The target is an HNH endonuclease from a bacteriophage, an unclassified member of the Caudoviricetes, and the binder is a nanobody. Residues are numbered sequentially along each chain.

Target sequence: MDYKSKRWLCLRDAILRRDGYRCREASRYGRNEMATTVHHVYPVDDFPGWQWCRWNLIAVSQQAHNSFHDRTTGKLTERGLAWQRRVIPPLDSPPPF

Starting binder sequence: QVQLVESGGGLVQAGGSLKVSCAASGRAVSLLDMAWFRQAPGKEREFVSGISRGGGTYYADSVKGRFTISRDNTKNTVSLQMDSLKPEDTAVYYCAALDLRLSRSEPPKYKYYWGQGTQVTVSS

Predicted structure:
Amino acid sequence: MDYKSKRWLCLRDAILRRDGYRCREASRYGRNEMATTVHHVYPVDDFPGWQWCRWNLIAVSQQAHNSFHDRTTGKLTERGLAWQRRVIPPLDSPPPF
Amino acid sequence: QVQLVESGGGLVQAGGSLKVSCAASGRAVSLLDMAWFRQAPGKEREFVSGISRGGGTYYADSVKGRFTISRDNTKNTVSLQMDSLKPEDTAVYYCAALDLRLSRSEPPKYKYYWGQGTQVTVSS
Repeated sequence: MDYKSKRWLCLRDAILRRDGYRCREASRYGRNEMATTVHHVYPVDDFPGWQWCRWNLIAVSQQAHNSFHDRTTGKLTERGLAWQRRVIPPLDSPPPF
Repeated sequence: QVQLVESGGGLVQAGGSLKVSCAASGRAVSLLDMAWFRQAPGKEREFVSGISRGGGTYYADSVKGRFTISRDNTKNTVSLQMDSLKPEDTAVYYCAALDLRLSRSEPPKYKYYWGQGTQVTVSS
């Protein structure tokens, strides 16, 4: 994905507005942190066909976003994987390829 | 667990039609996200068409209006009807499936499956 593209920047802004510019991870703990980025619950590398799906995107703080990825392997941490239990791909989703 | 076997490839003249089919075993095709990919010599494998578990169909721009993907739950197959074929459509066509098993209590389990491919050759 080209994270500098107009398509992505428009989608990112839409997700931030949808989530009230509040970090959805922090909100789970009763904290009001500002969202500064958007996280793919199902990562693009494993699920490229879902990279543009709004249901796959949550607004998060940079701290929360960093906590979802293992710094050594790049794989999702337990915190990142927990979001996959909360976000179930809709039946009418495109193929993830 | 899931096995995919493509069939129906062959040689056809430009402007002709051909249907390739993918027989799945080990899992109902209604529970799979399925797609056709193709790979021409010296090129990267590319997406051609897909059908989601919910029945939605998807096409690469290069094949829209010429190719039609369909699913037959009784025969447990996914097929690609290819009309108005061009020499540029010459490739090995691969069937692919994602078996995604959703759960609210643990992370989704998933596995990708690929067939062995079937050759489609479109002559001038």

The structures and the changes in binding described here are what a computational model predicts; none of them was measured.

## Design 1: L100N

Leu100 sat in CDR3, the longest of the nanobody's binding loops, where its greasy side chain rested against Trp50 of the target. The replacement, L100N, put a polar amide of similar size in its place. The parent sequence at this point was the starting binder.

By the model, this design was less likely to bind, so the parent sequence stayed as it was. Asn100 was not given a reliable position, so its new contacts cannot be described. A likely reason for the loss is that a polar amide is a poorer partner than leucine for the broad, largely nonpolar ring of Trp50.

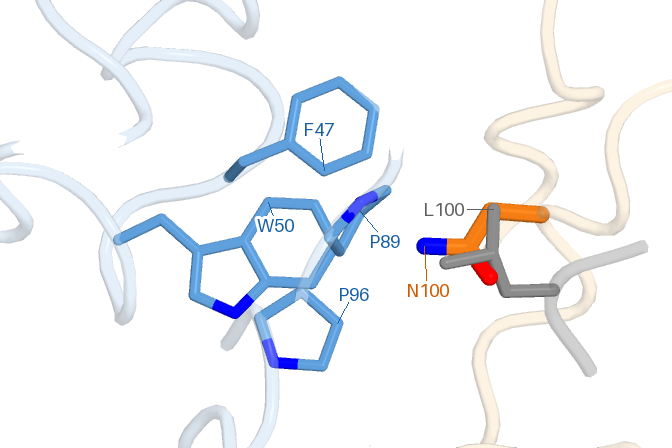
Close-up of L100N, with the old side chain in gray, the new one in orange and target residues Phe47, Trp50, Pro89 and Pro96 in blue. The close-ups each come from a single predicted structure, whose polar contacts are dashed; a bond that most other predictions lack is treated as absent in the text.

## Design 2: Y110L

Tyr110, also in CDR3, lay against Phe47 of the target, one aromatic ring near another. Y110L kept a hydrophobic side chain but removed both the ring and its hydroxyl group.

The replacement was predicted to impair binding, and the parent sequence was again unchanged. The model did not settle on a dependable placement for Leu110. The result suggests that hydrophobic character alone was not enough beside Phe47, and that the aromatic ring, the hydroxyl or both were useful.

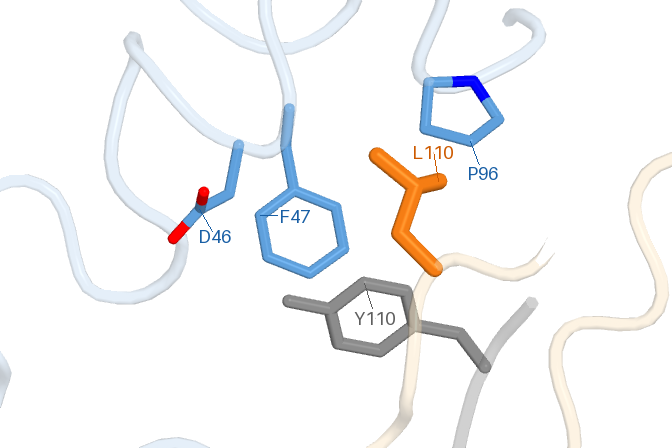
Close-up of Y110L, with target residues Asp46, Phe47 and Pro96.

## Design 3: A35K

Ala35 belonged to CDR1 and made a small contact with Phe97, near the target's C-terminal end. A35K exchanged its single methyl group for a long side chain carrying a positive charge.

This design was predicted to bind more weakly than the parent sequence and was not carried forward. No trustworthy arrangement emerged for Lys35, so its contacts remain unknown. Lysine is both much larger than alanine and charged, and either property could plausibly have been unwelcome next to the nonpolar ring of Phe97.

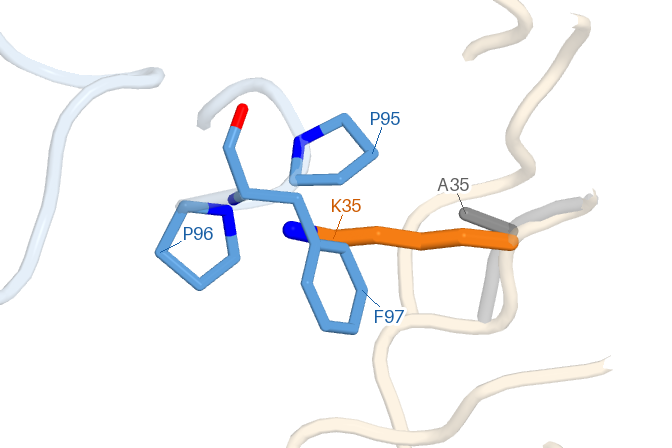
Close-up of A35K, with the variant laid onto the earlier design's pose and target residues Pro95, Pro96 and Phe97 shown.

## Design 4: A35S

The same position was changed again, still in the starting binder. Ala35 touched Phe97 as before, but A35S was a far gentler replacement: serine is only slightly larger than alanine and adds a hydroxyl group without any charge.

The predicted effect was negative here too, and Ala35 was kept. The modelled position of Ser35 was too uncertain to interpret. Because serine is small and uncharged, bulk and charge cannot be the whole story at this site; added polarity beside Phe97 is one explanation that fits both replacements.

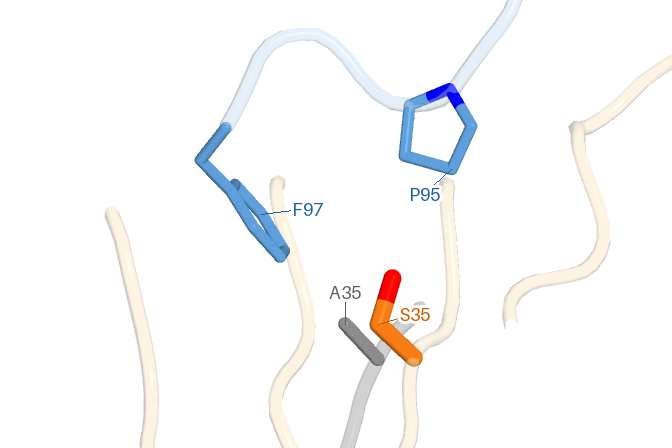
Close-up of A35S, with target residues Pro95 and Phe97.

## Design 5: D33Y

Asp33, in CDR1, held a negatively charged side chain against Pro96 of the target. D33Y replaced it with a large aromatic side chain that has no charge.

The replacement was predicted to improve binding, and it became part of the parent sequence. Tyr33 reached Trp50, Pro95 and Pro96, while Ser52 in CDR2 gained a contact with the target's Asp92. The probable benefit was the exchange of a charged group for a broad aromatic surface, which is better suited to prolines and a tryptophan.

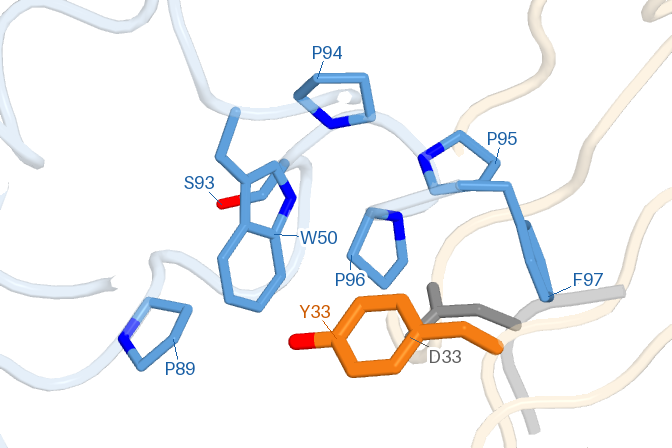
Close-up of D33Y, with target residues Trp50, Pro89, Ser93, Pro94, Pro95, Pro96 and Phe97.

## Design 6: G56T and P108I

Two replacements were made together in the parent sequence that now carried Tyr33. Gly56, in CDR2, had no steady contact with the target, and G56T gave it a small branched side chain. Pro108, in CDR3, lay against Gln84, and P108I put a flexible hydrophobic chain there.

The pair was more likely to bind, by the model, and both changes were carried forward. Thr56 now met Asp92, and Ile108 touched Tyr42 as well as Gln84. Ala35 also gained a contact with Pro95. The added side-chain surface may have helped, but the two replacements were never separated, so neither can be given the credit.

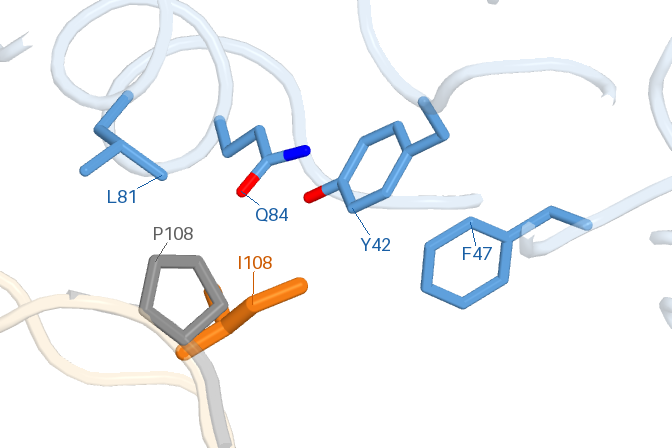
Close-up of P108I, with target residues Tyr42, Phe47, Leu81 and Gln84.

## Design 7: S52D and Y112E

This design changed two residues that each made a hydrogen bond to the target's backbone. Ser52, in CDR2, bonded to the backbone of Leu91 and also touched Asp92. Tyr112, in CDR3, bonded to the backbone of Asp46 and packed against Phe97. S52D and Y112E made both side chains acidic.

The model predicted much weaker binding, and the parent sequence kept Ser52 and Tyr112. Neither new side chain received a reliable position. A plausible cause is repulsion between negative charges, since Asp92 and Asp46 of the target lay close to the two sites. How much each replacement contributed is unknown.

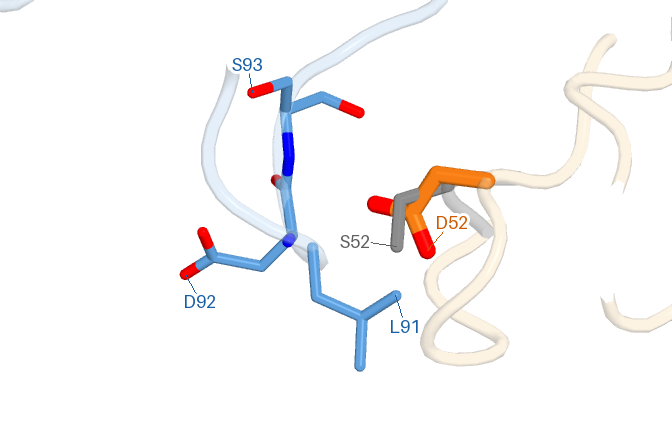
Close-up of S52D, with target residues Leu91, Asp92 and Ser93.

## Design 8: Y58H

Tyr58, in CDR2, formed a side-chain hydrogen bond to the backbone of Asp92 and packed against Ser93, Pro94 and Pro95. Y58H substituted a smaller, more polar ring.

Binding was predicted to be weaker, so Tyr58 remained in the parent sequence. His58 still met Pro94 and Pro95, but the hydrogen bond and the contact with Ser93 were gone. The smaller, more polar ring probably covered this proline-containing stretch less well than tyrosine did.

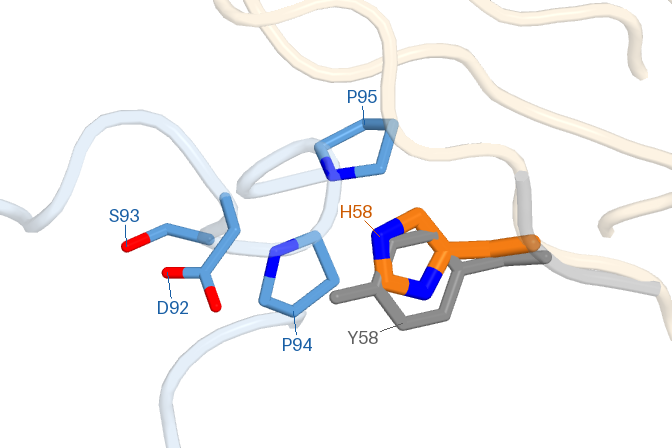
Close-up of Y58H, with target residues Asp92, Ser93, Pro94 and Pro95.

## Design 9: L98A

Leu98, near the start of CDR3, touched Phe47, Pro96 and Phe97 of the target. L98A cut this side chain back to a single methyl group.

The trimmed design was predicted to bind more tightly, and Ala98 entered the parent sequence. Ala98 kept Pro96 and Phe97 but gave up Phe47. Around it, Tyr33 gained Pro94, Leu100 gained Pro96 and Ile108 gained Trp50, while Leu102 lost Ile88 and Ile108 lost Gln84. The smaller side chain may have let its neighbors settle more favorably, although the contacts changed in both directions.

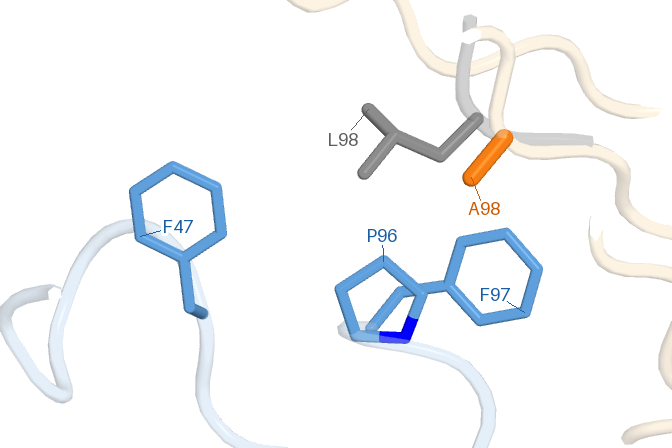
Close-up of L98A, with target residues Phe47, Pro96 and Phe97.

## Design 10: Y33I

Position 33 was changed a second time. Tyr33 now lay along Ser93, Pro94, Pro95 and Pro96, and Y33I replaced its ring with a compact, branched and wholly hydrophobic side chain.

The predicted effect was positive, and Ile33 was carried forward. Ile33 itself touched only Pro95 and Pro96. Elsewhere, the side chain of Arg53 gained a hydrogen bond to the backbone of Pro90, the backbone of Ile108 gained one to Gln84, and Leu102 regained Ile88; Leu100 lost Pro96. The gains at other positions may have outweighed the smaller local contact.

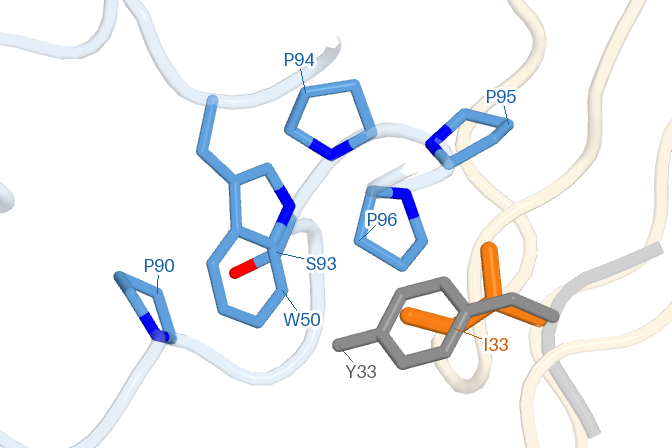
Close-up of Y33I, with target residues Trp50, Pro90, Ser93, Pro94, Pro95 and Pro96.

## Design 11: L100Y

Leu100 still rested against Trp50 in the updated parent sequence. L100Y offered that tryptophan an aromatic partner, at the cost of a larger side chain.

The model predicted a large loss of binding, and Leu100 was retained. Tyr100 kept Trp50 and even added Pro89. However, the hydrogen bonds from Arg53 to Pro90 and from the backbone of Ile108 to Gln84 disappeared, as did the contact between Trp114 and Phe97. The extra bulk may have disturbed the surrounding fit.

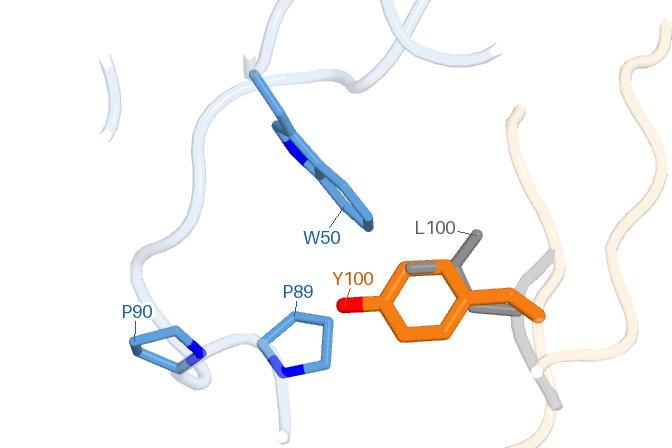
Close-up of L100Y, with target residues Trp50, Pro89 and Pro90.

## Design 12: Y58L

Tyr58 was hydrogen-bonded to the backbone of Asp92 and packed against Ser93 and Pro94. Y58L kept a hydrophobic side chain there but removed the ring and the hydroxyl group.

This replacement was predicted to impair binding severely, and the parent sequence did not change. Leu58 held no steady contact with the target, and the backbone hydrogen bond from Ile108 to Gln84 was also lost. Leucine has neither an aromatic ring nor a group able to form the missing hydrogen bond.

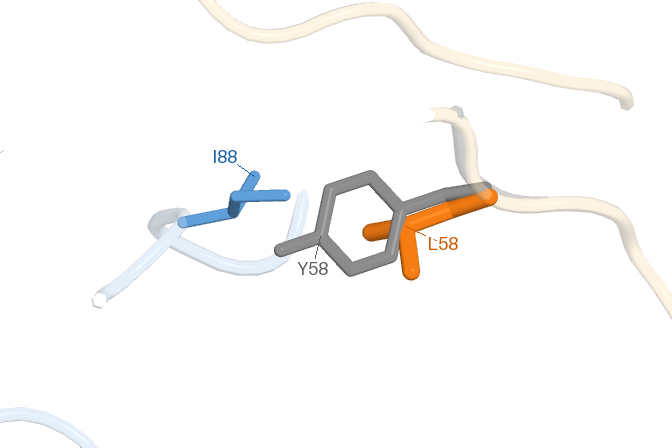
Close-up of Y58L, with the old binder laid onto the new pose and target residue Ile88 shown.

## Design 13: Y58F

The next replacement at this position was narrower. Y58F left the aromatic ring in place and removed only the hydroxyl group, with which Tyr58 had bonded to the backbone of Asp92.

Binding was predicted to be about the same, so the parent sequence kept Tyr58. Phe58 packed against Ser93, Pro94 and Pro95 without the hydrogen bond. Together with the leucine result, this suggests that the ring mattered more than the hydroxyl.

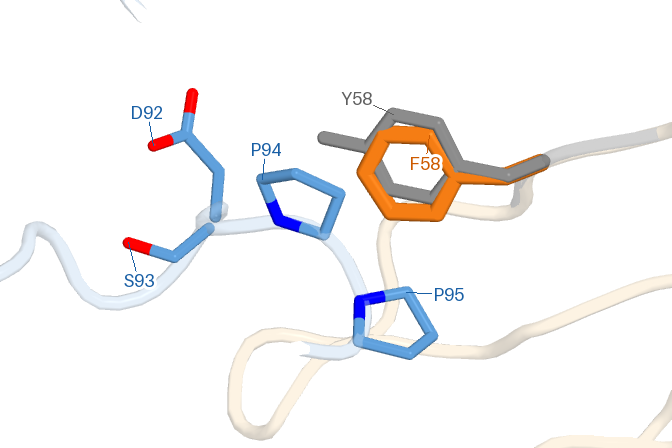
Close-up of Y58F, with target residues Asp92, Ser93, Pro94 and Pro95.

## Design 14: G54L and S105R

Gly54, in CDR2, shared a backbone-to-backbone hydrogen bond with Leu91 of the target. Ser105, in CDR3, made only marginal contact with Arg85. G54L added a hydrophobic side chain, and S105R added a long, positively charged one.

The model predicted little change, and neither replacement was adopted. Leu54 packed against Leu91 and Asp92, but the backbone hydrogen bond was no longer present. Arg105 stayed at the fringe of Arg85. The new packing at position 54 may simply have offset the lost bond.

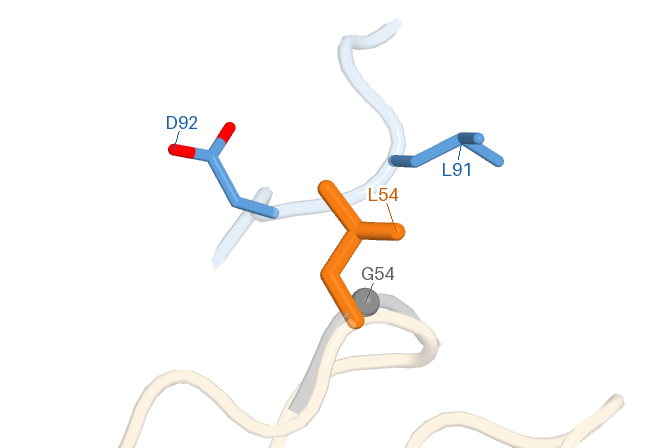
Close-up of G54L, with target residues Leu91 and Asp92.

## Design 15: L100M and Y110D

Both residues changed here had been examined before. Leu100 packed against Trp50, while Tyr110 made a side-chain hydrogen bond to Asp46 and also touched Phe47. L100M brought in a longer, more flexible hydrophobic chain, and Y110D a short acidic one.

The combination was predicted to bind far more weakly, and the parent sequence stayed as it was. Met100 touched Trp50 and Pro89, but Asp110 had no lasting contact. Ile108 lost both Trp50 and its backbone hydrogen bond to Gln84. An acidic group near the target's Asp46 was probably unfavorable, though the pair does not show how much each replacement mattered.

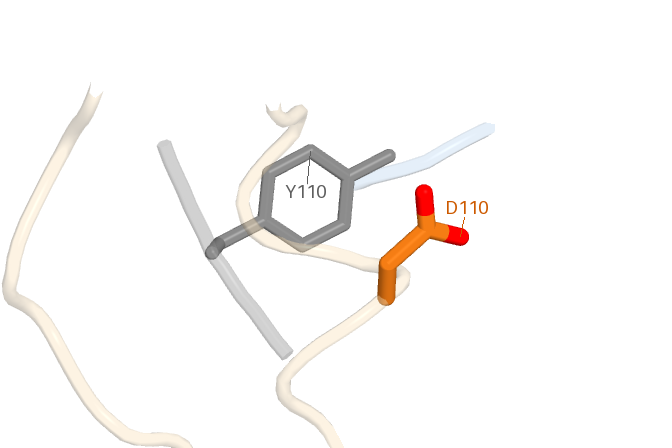
Close-up of Y110D, with the old binder laid onto the new pose and no target residue close enough to be drawn.

## Design 16: S105R

S105R was then made alone. Ser105 lay at the edge of the interface, just within reach of Arg85, and the replacement again introduced a positive charge.

Predicted binding was essentially unchanged, and Ser105 was kept. Arg105 gained no firmer hold on Arg85, and Tyr110 lost its packing against Asp46. Since arginine and Arg85 are both positively charged, there was little reason to expect a strong new attraction.

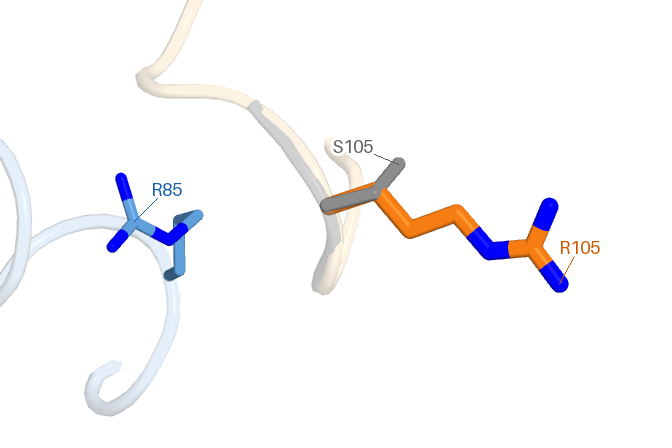
Close-up of S105R, with target residue Arg85.

## The best design

The best sequence was the one reached with Y33I. Relative to the starting binder it carried D33I, G56T, L98A and P108I, and it was predicted to bind far more tightly.

Final binder sequence: QVQLVESGGGLVQAGGSLKVSCAASGRAVSLLIMAWFRQAPGKEREFVSGISRGGTTYYADSVKGRFTISRDNTKNTVSLQMDSLKPEDTAVYYCAAADLRLSRSEPIKYKYYWGQGTQVTVSS

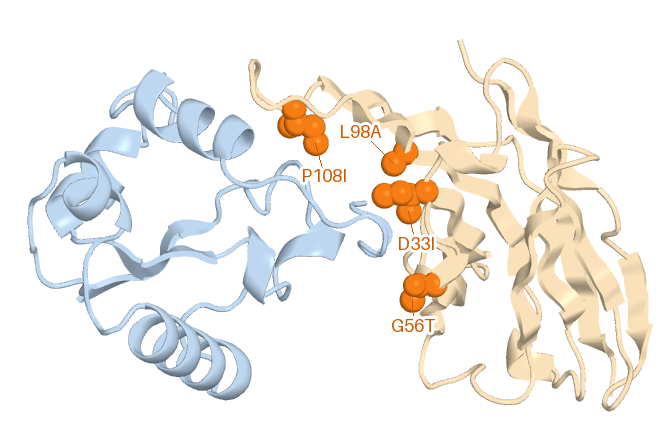
The whole final complex, with the target in pale blue, the binder in pale orange and the side chains that differ from the start as orange spheres.

## What this target wants from a binder

The predictions favor a mostly hydrophobic binding surface facing Phe47, Trp50 and the stretch from Pro94 to Phe97. At position 33, both tyrosine and then isoleucine improved on what came before, which argues for an uncharged, hydrophobic side chain and against aspartate. Position 35 favors alanine; even serine was predicted to be worse. Position 98 also favors alanine over leucine.

At position 100, leucine is the safest choice against Trp50. Asparagine and tyrosine were both predicted to be worse, and methionine was tried only alongside Y110D. Position 58 favors tyrosine or phenylalanine over histidine or leucine. Position 110 favors tyrosine over leucine, and probably over aspartate.

Thr56 and Ile108 are favored as a pair, with their separate effects unknown. Ser52 and Tyr112 are worth keeping, although they were only changed together. Positions 54 and 105 offered no predicted gain from the replacements tried.

The main things to avoid are polar or charged groups against the hydrophobic patch, and probably acidic side chains near the target's Asp46 and Asp92. Extra contacts are not a reliable guide by themselves: Tyr100 gained one and was predicted to be far worse, while Ala98 gave one up and was predicted to be better.